User: My target is a bacterial gamma-glutamylcyclotransferase AIG2-like domain-containing protein, possibly just one domain of it.

Target sequence: MRLYFAYGSNMWNAQMEQRCPQSKKVGVARLLGYRWIISARRYANVVKSTRDEVEGVSFEISATDEVSLDIYEGVKSGSYQKVDLPVLYEGQEKVALVYVDPVTAEGCSTDEYIQRINLGLVDAKLSNAYVTRYVRRYIPARPS

My starting 63-residue minibinder: MERFTEESADEVMREFRENRERITAEDQDRLKRRLERALRENAGDPEARQRIEDLLKGIFEPQ

This is the structural model for those sequences.
Amino acid sequence: MRLYFAYGSNMWNAQMEQRCPQSKKVGVARLLGYRWIISARRYANVVKSTRDEVEGVSFEISATDEVSLDIYEGVKSGSYQKVDLPVLYEGQEKVALVYVDPVTAEGCSTDEYIQRINLGLVDAKLSNAYVTRYVRRYIPARPS
Amino acid sequence: MERFTEESADEVMREFRENRERITAEDQDRLKRRLERALRENAGDPEARQRIEDLLKGIFEPQ
């Protein structure tokens, strides 16, 4: 088992359970020195930004789970790349697997992905301040 | 239609990697439709279907 930091639609429990059946949710963690965006590829990314941070959900994942994640993140296609980065969980620094896209240009997402991010935000319970500051400029809240 | 082989998948991955920095939303949508068509045309070949499904996941279902 190793630690994986999710900041996109894998924060949606139902999707993560389907993709990674052996995973165990740990809780909300923080990736310091990065900023959350929607890239020109129309999906979530994290880009280096000294004064910013990303909130996400850490999971313990199996080797089989990691094979599945590598497929969904398109590692062989050069879509997302694997990096090991320190994340803060309950005041402790832990190294986690993070998938990062080399495309850093910002863009807009599709309605389908926006919906999955909003489902993930319900499950993840990230801080309201974080979501308002960084996520809502790209991801409108679900209609009431 | 010709079978979607391991070489076919490698060609798609190479094209994507070489053009990813300048690929437009329209190019991405066109690629998705091409792969979805290939999936239908290879319905009877489980290995071809898996290759195409893995490409669709990696390009259109990340994060």
């Amino acid at each position: 088992m190793r630690l994986y930091f999710a900041y996109g639609s894998n924060m949606w429990n139902a999707q993560m359970e389907q993709r990674c059946p052996q995973s165990k949710k740990v809780g909300v963690a923080r990736l310091l020195g990065y900023r959350w965006i929607i890239s020109a590829r129309r999906y979530a990314n994290v880009v280096k930004s000294t004064r910013d941070e990303v909130e996400g959900v850490s999971f313990e994942i199996s080797a089989t789970d990691e094979v599945s994640l590598d497929i969904y993140e398109g590692v062989k296609s050069g879509s997302y790349q694997k990096v090991d980065l320190p994340v803060l969980y309950e005041g402790q620094e832990k190294v986690a697997l993070v998938y990062v896209d080399p495309v850093t240009a910002e863009g807009c997402s599709t309605d389908e992905y926006i919906q999955r991010i909003n489902l993930g935000l319900v499950d993840a319970k990230l801080s309201n301040a974080y979501v308002t500051r960084y996520v809502r400029r790209y991801i409108p809240a679900r209609p009431s | 239609m010709e079978r979607f082989t391991e070489e076919s998948a490698d060609e798609v991955m190479r094209e994507f990697r070489e053009n990813r920095e300048r690929i437009t939303a329209e190019d991405q949508d066109r690629l998705k439709r091409r792969l979805e068509r290939a999936l239908r045309e290879n319905a009877g070949d489980p290995e071809a279907r898996q290759r195409i499904e893995d490409l669709l996941k990696g390009i259109f279902e990340p994060q």

Where does it sit?

Advisor: The site includes the target's Ile71 to Tyr80 stretch, its basic Arg19, Arg41 and Arg42, and a patch around its Tyr7 and Ser9 that receives the binder's tail. All structures and binding effects here are computed, with none measured.

User: Binder Gly58, in helix 3, makes backbone hydrogen bonds to target Ile71 and Ser79. Is binding better with G58R?

Advisor: No, it is predicted to be far worse, and no reliable pose emerges. The helix probably lies too close to the target to admit a large side chain.

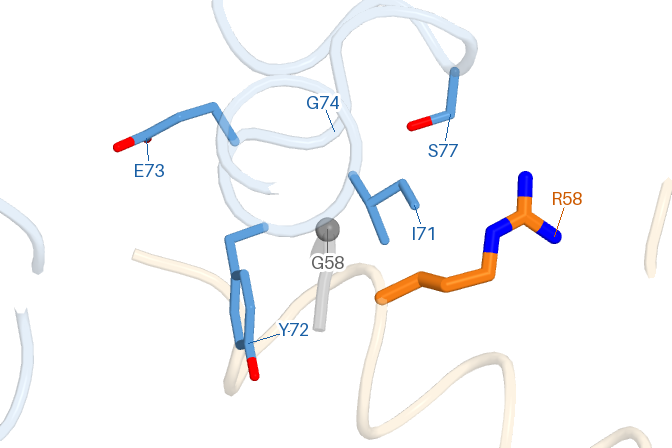
G58R near target Ile71, Tyr72 and Ser77, with the old residue gray, the new one orange and target residues blue. Dashes in these pictures mark polar contacts in a single prediction; some don't hold up in repeat predictions, and the text doesn't count them.

User: The binder's terminal Gln63 touches target Tyr7, Ala44 and Tyr80 and hydrogen-bonds to Ser9, Glu73 and Tyr113. Does Q63N improve binding?

Advisor: Yes, in the prediction, and this candidate becomes the parent, the design that further changes build on. Asn63 keeps the backbone bonds and trades a side-chain bond to target Glu73 for bonds to Tyr7 and the Ala44 backbone. The shorter amide seems to fit better, despite some packing lost elsewhere.

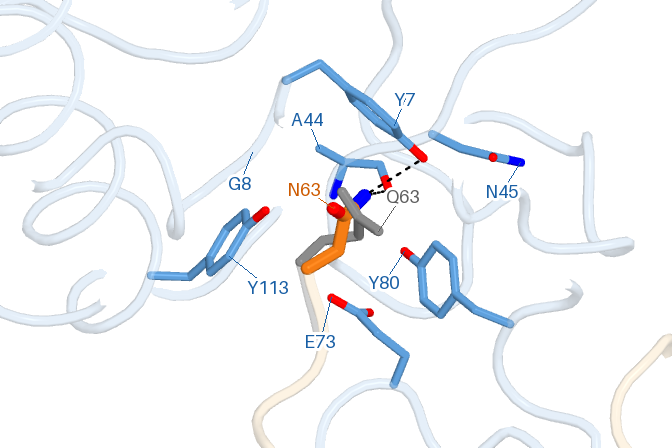
Q63N among target Tyr7, Ala44, Glu73 and Tyr80.

User: Binder Asp29, in helix 2, forms a salt bridge with target Arg42. How does D29V compare with the parent?

Advisor: It is expected to bind far more weakly, with no dependable placement. Valine cannot pair with arginine's charge, which may be why.

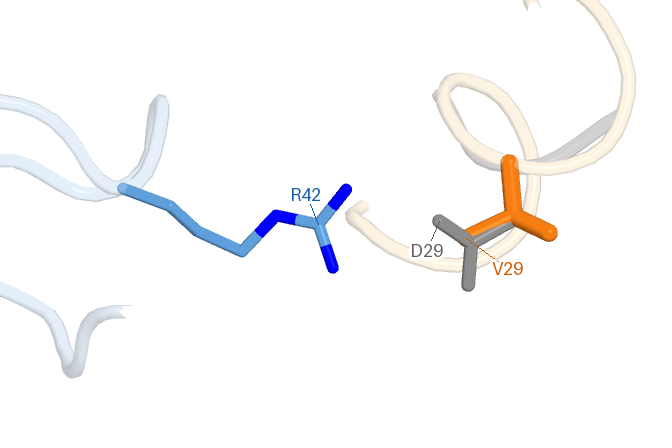
D29V overlaid on the parent's pose beside target Arg42.

User: In helix 3, binder Ile59 bonds to target Arg41 through its backbone. Is I59W likely to reinforce the interaction?

Advisor: No, predicted binding is about the same, so the parent stays. Trp59 packs against target Arg41 and Ser77 to Ser79 and bonds to Ser77, but binder Met13 and Phe16 lose contacts. The gains and losses may cancel.

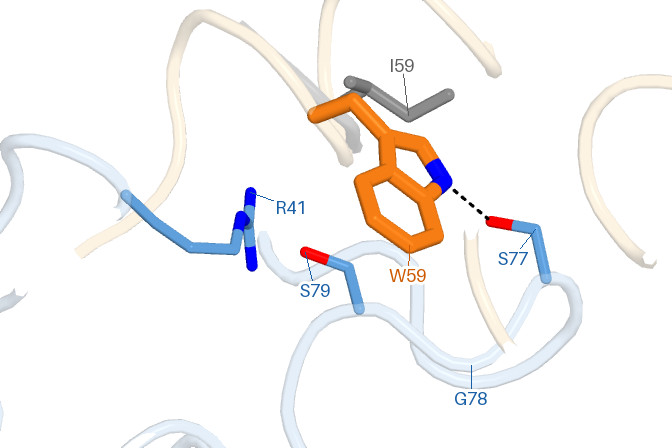
I59W with target Arg41, Ser77, Gly78 and Ser79.

User: Pro62, in the binder's tail, rests against target Tyr43 and Tyr80. Before I order P62G, does it hurt binding?

Advisor: Yes, modelled binding suffers. Gly62 gains a backbone bond to target Arg19 but gives up both aromatic contacts, and it probably loosens the tail.

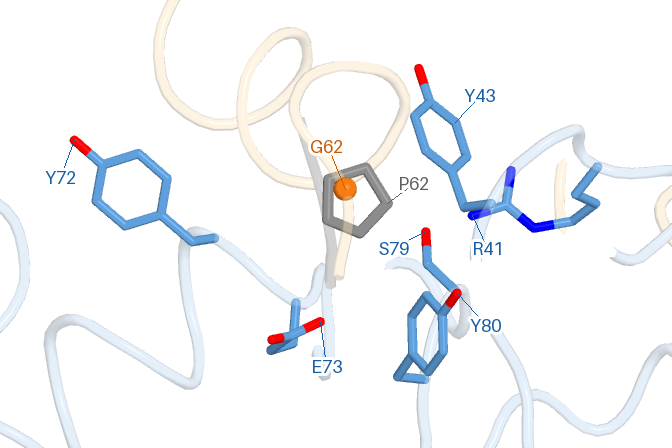
P62G near target Tyr43 and Tyr80.

User: Binder Phe16, in helix 1, contacts target Arg41, Ser77 and Ser79. Does F16Y improve complementarity together with D29W at the salt bridge and N63I at the tail's tip?

Advisor: No, computed binding worsens greatly, with no clear pose. Losing the acid and the amide could both matter, but no single change can be blamed.

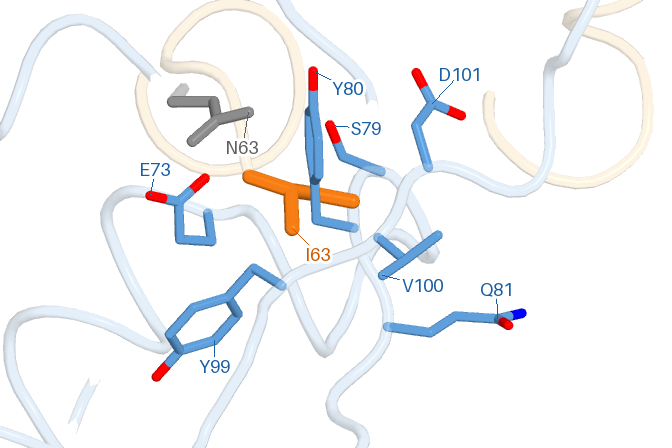
N63I overlaid on the parent's pose near target Glu73, Ser79 and Tyr80.

User: Does the binder do better with D29E, which keeps the charge facing target Arg42?

Advisor: No, the prediction is far worse. Glu29 finds no lasting partner, and binder Gln28 and Ile59 lose their bonds to target Arg41. Together with the valine result, this suggests that both length and charge matter.

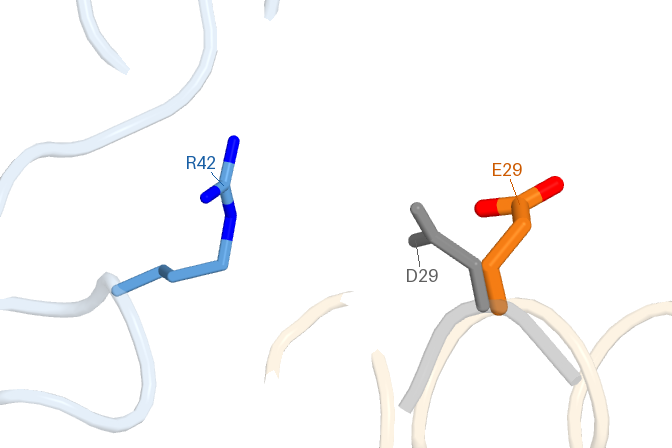
D29E beside target Arg42.

User: Binder Met13, in helix 1, lies against target Lys76 and Ser77. Does M13N improve binding?

Advisor: No, predicted binding falls sharply and the placement becomes uncertain. A short polar amide probably cannot replace methionine's long, flexible packing surface.

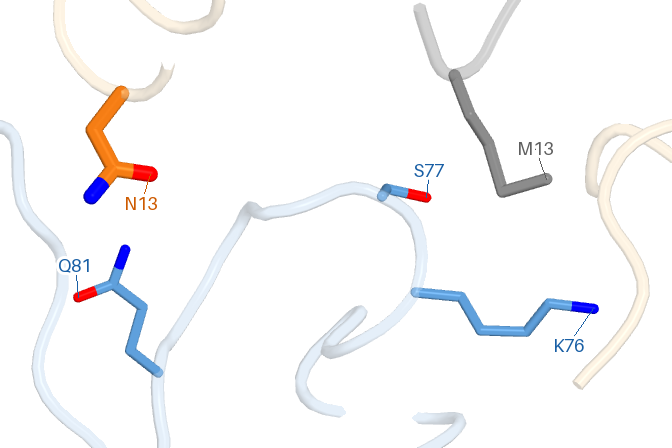
M13N overlaid on the parent's pose near target Lys76 and Ser77.

User: Binder Arg20, in helix 1, bonds to target Gly78 and touches Pro102 and Val103. In helix 3, Leu55 grazes target Ser77, and Lys57 meets target Ile71 and Tyr72. How does a candidate with R20K, L55H and K57M compare?

Advisor: It is modelled to bind far more weakly, without a trustworthy pose. Lysine may not reproduce arginine's contacts, though the three effects cannot be separated.

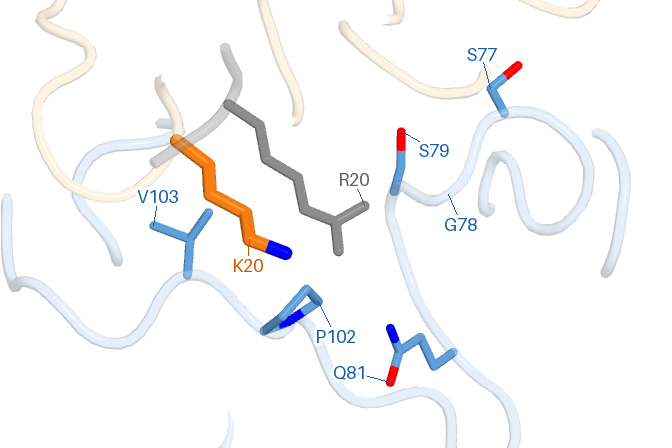
R20K near target Gly78, Pro102 and Val103.

User: Binder Phe60, in helix 3, makes a backbone bond to target Tyr43. Is F60L likely to strengthen the interaction?

Advisor: No, it is predicted to undermine it badly, leaving no settled pose. A backbone contact does not explain that; perhaps the ring supports the binder's own fold.

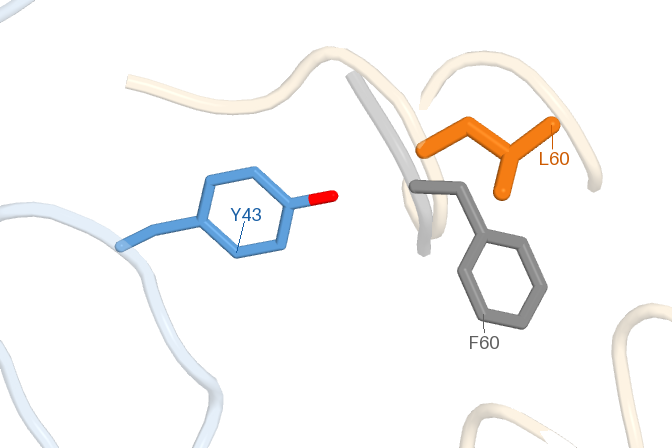
F60L beside target Tyr43.

User: Binder Lys57 lies along target Ile71 and Tyr72. Would K57Y hurt binding?

Advisor: Yes, computed binding is weaker. Tyr57 keeps the contact with target Tyr72 but loses Ile71, so a flexible chain may span the pair better than a rigid ring.

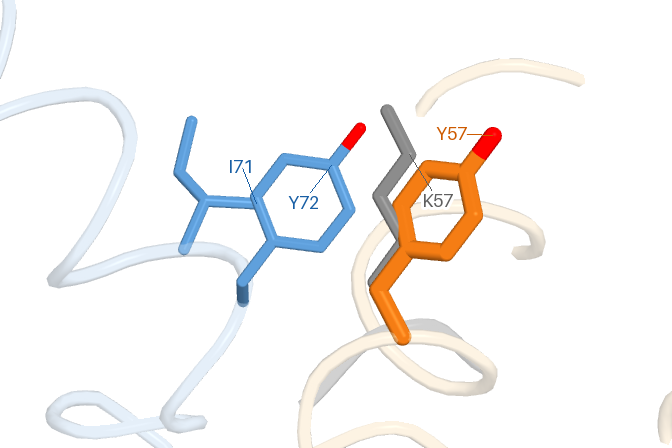
K57Y with target Ile71 and Tyr72.

User: Binder Asn63 bonds to target Tyr7 and Ala44, among others. Does N63Y improve the fit?

Advisor: No, predicted binding is much worse. The binder adopts a different pose, with Tyr63 against target Arg41, Tyr43 and Ser79 and away from Tyr7 and Ala44. The ring is probably too bulky for asparagine's niche.

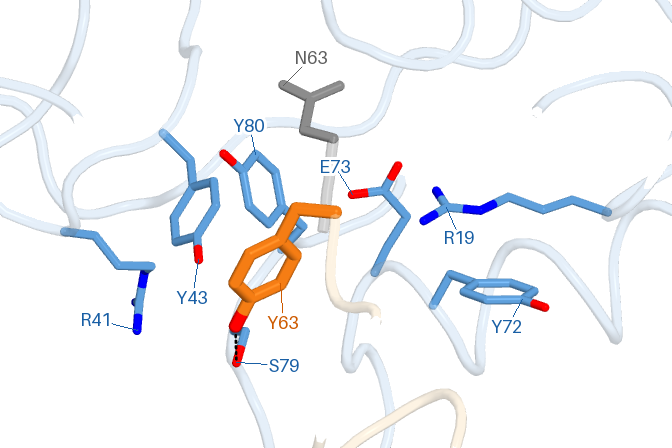
N63Y among target Arg41, Tyr43, Ser79 and Tyr80.

User: Binder Glu21, in a loop, brushes target Pro102 and Val103. Binder Ala25, in helix 2, touches target Arg42, and binder Gly58 bonds to target Ser79. Is binding better with E21V, A25Q and G58Y?

Advisor: No, it is computed to be far worse, with no convincing placement. Crowding at position 58 would fit the G58R result, but the other changes may contribute.

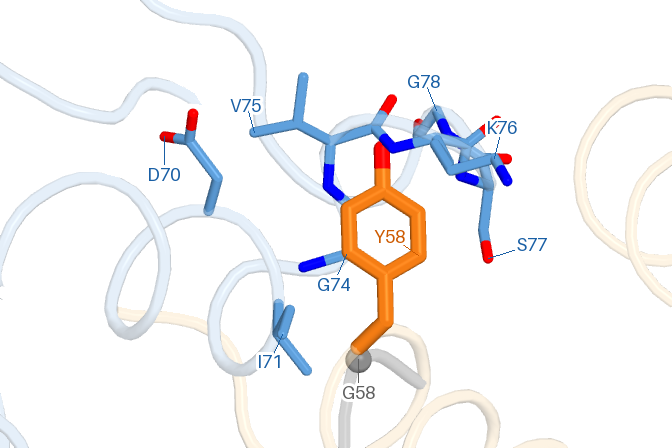
G58Y overlaid on the parent's pose near target Ile71, Gly74 and Ser77.

User: Does E21H alone, at that glancing contact with target Pro102 and Val103, improve binding?

Advisor: Yes, predicted binding improves, making this the new parent. His21 packs against both residues, and binder Arg17 regains contact with target Ser77. A ring plausibly suits this nonpolar patch better than a carboxylate.

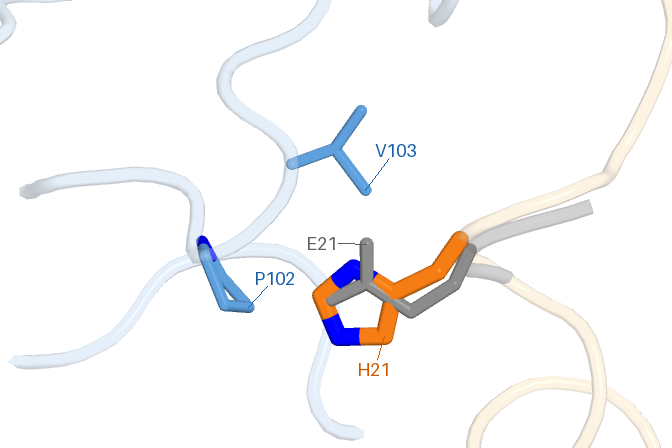
E21H beside target Pro102 and Val103.

User: In the binder's loops, Glu2 has no steady target contact and Ile23 skims target Arg41. Ile52, in helix 3, also lacks a target partner. How do E2R, I23M and I52V fare together?

Advisor: This candidate is expected to bind more tightly and becomes the parent. None of the new residues holds a target contact, although binder Phe16 now reaches target Gly78. The contacts do not readily explain the gain, and no one change earns the credit.

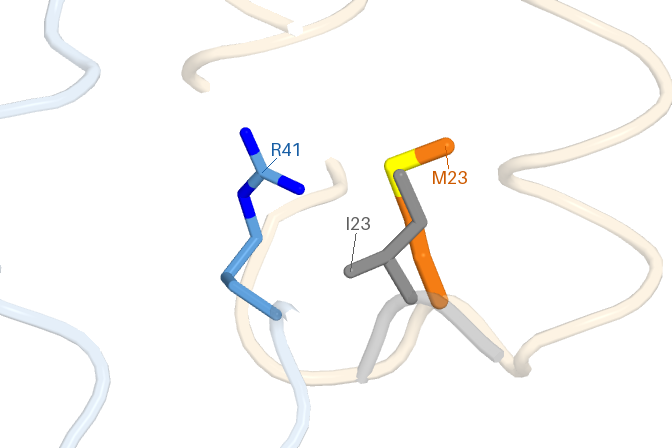
I23M near target Arg41.

User: Binder Glu61, in the tail, forms a salt bridge with target Arg19, while binder Lys57 and Pro62 lean on target tyrosines. Are K57W, E61W and P62W likely to reinforce the interaction?

Advisor: No, they are predicted to weaken it severely, and no reliable pose remains. Three large rings probably crowd the interface, besides removing the charge pair.

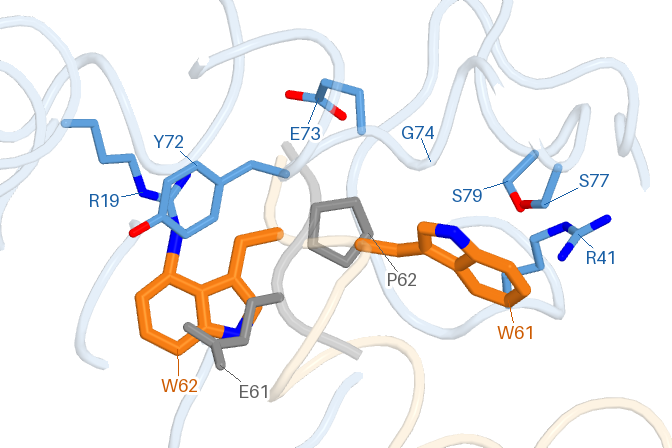
P62W and E61W near target Arg19, Arg41 and Tyr72.

User: Binder Gln28, in helix 2, bonds to target Ala40 and Arg41. Binder Arg20 bonds to target Gly78, and Asn63 to target Tyr7. Before I order R20F, Q28E and N63Q together, do they hurt?

Advisor: Yes, modelled binding suffers greatly. Glu28 pairs with target Arg42 and Phe20 touches target Arg41 and Val103, but both positions lose their hydrogen bonds, and binder Phe16 loses its packing. Gln63 still bonds to target Tyr7. The losses seem to outweigh the new salt bridge.

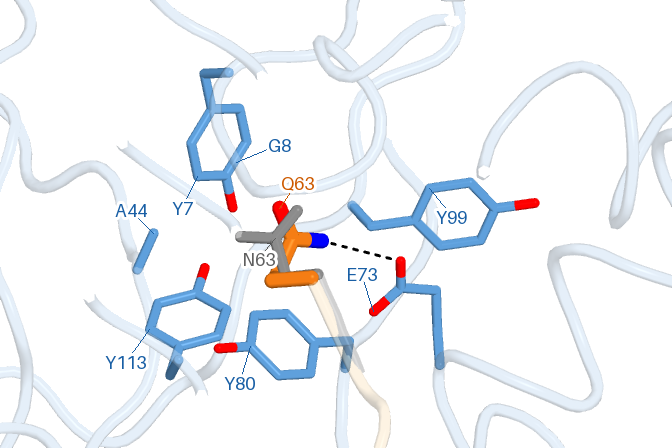
N63Q among target Tyr7, Ala44, Glu73 and Tyr80.

User: Does N63Q alone improve complementarity where binder Asn63 meets target Tyr7, Ser9 and Ala44?

Advisor: No, computed binding worsens. Gln63 bonds to the backbone of target Tyr7 and Gly8 but loses Ser9 and Ala44, and binder Glu61 loses its salt bridge. The extra methylene probably displaces the tail.

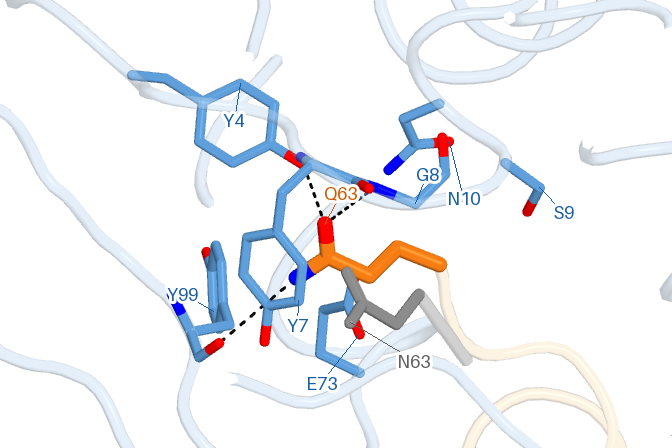
N63Q near target Tyr7, Gly8, Ser9 and Asn10.

User: Binder Met13 touches target Lys76 and Ser77, Glu61 pairs with target Arg19, and Asn63 bonds to target Tyr7. Is binding better with M13Y, E61L and N63Y?

Advisor: No, it is predicted to be far worse, and the pose shifts. Tyr13 keeps only target Lys76, Leu61 lacks the salt bridge, and Tyr63 moves toward target Tyr43 and Ser79. This resembles N63Y alone, though all three changes may contribute.

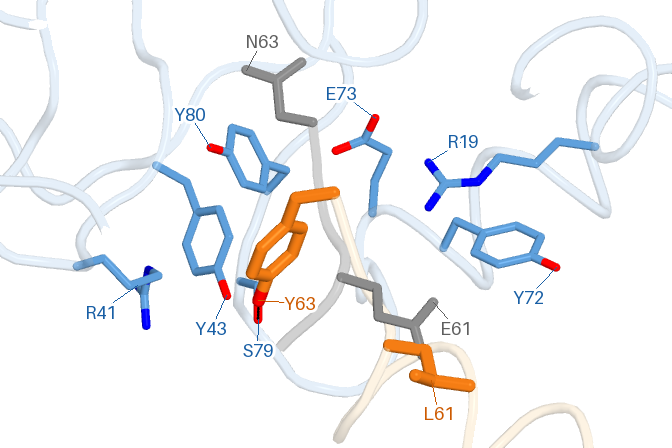
N63Y and E61L near target Arg19, Tyr43 and Ser79.

User: Which design is best overall?

Advisor: The one carrying E2R, E21H, I23M, I52V and Q63N. It is predicted to bind far better than the start, with a confidently modelled interface.

Its sequence: MRRFTEESADEVMREFRENRHRMTAEDQDRLKRRLERALRENAGDPEARQRVEDLLKGIFEPN

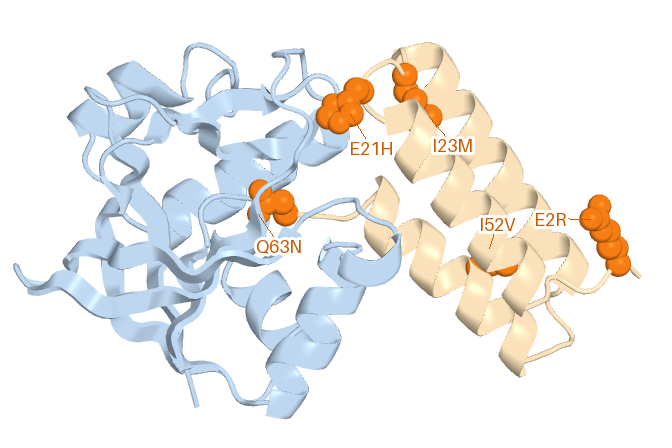
The final complex, with the target pale blue, the binder pale orange and side chains that differ from the start as orange spheres.

User: What does this target want from a binder?

Advisor: The predictions favor a closely fitted tail: a short amide at position 63 for target Tyr7 and Ala44, proline at 62 against target Tyr43 and Tyr80, and probably an acid at 61 for target Arg19. In helix 3, they favor glycine at 58, flexible lysine at 57 and phenylalanine at 60.

Elsewhere they favor aspartate at 29 for target Arg42, methionine at 13 along target Lys76 and Ser77, and histidine at 21 on target Pro102 and Val103. Binder Phe16, Arg20 and Gln28 look worth keeping, although, like Glu61, they change only in combinations. The predictions argue against bulk at 58 or 63, glycine at 62, and lengthening the side chain at 29 or 63 by even one carbon.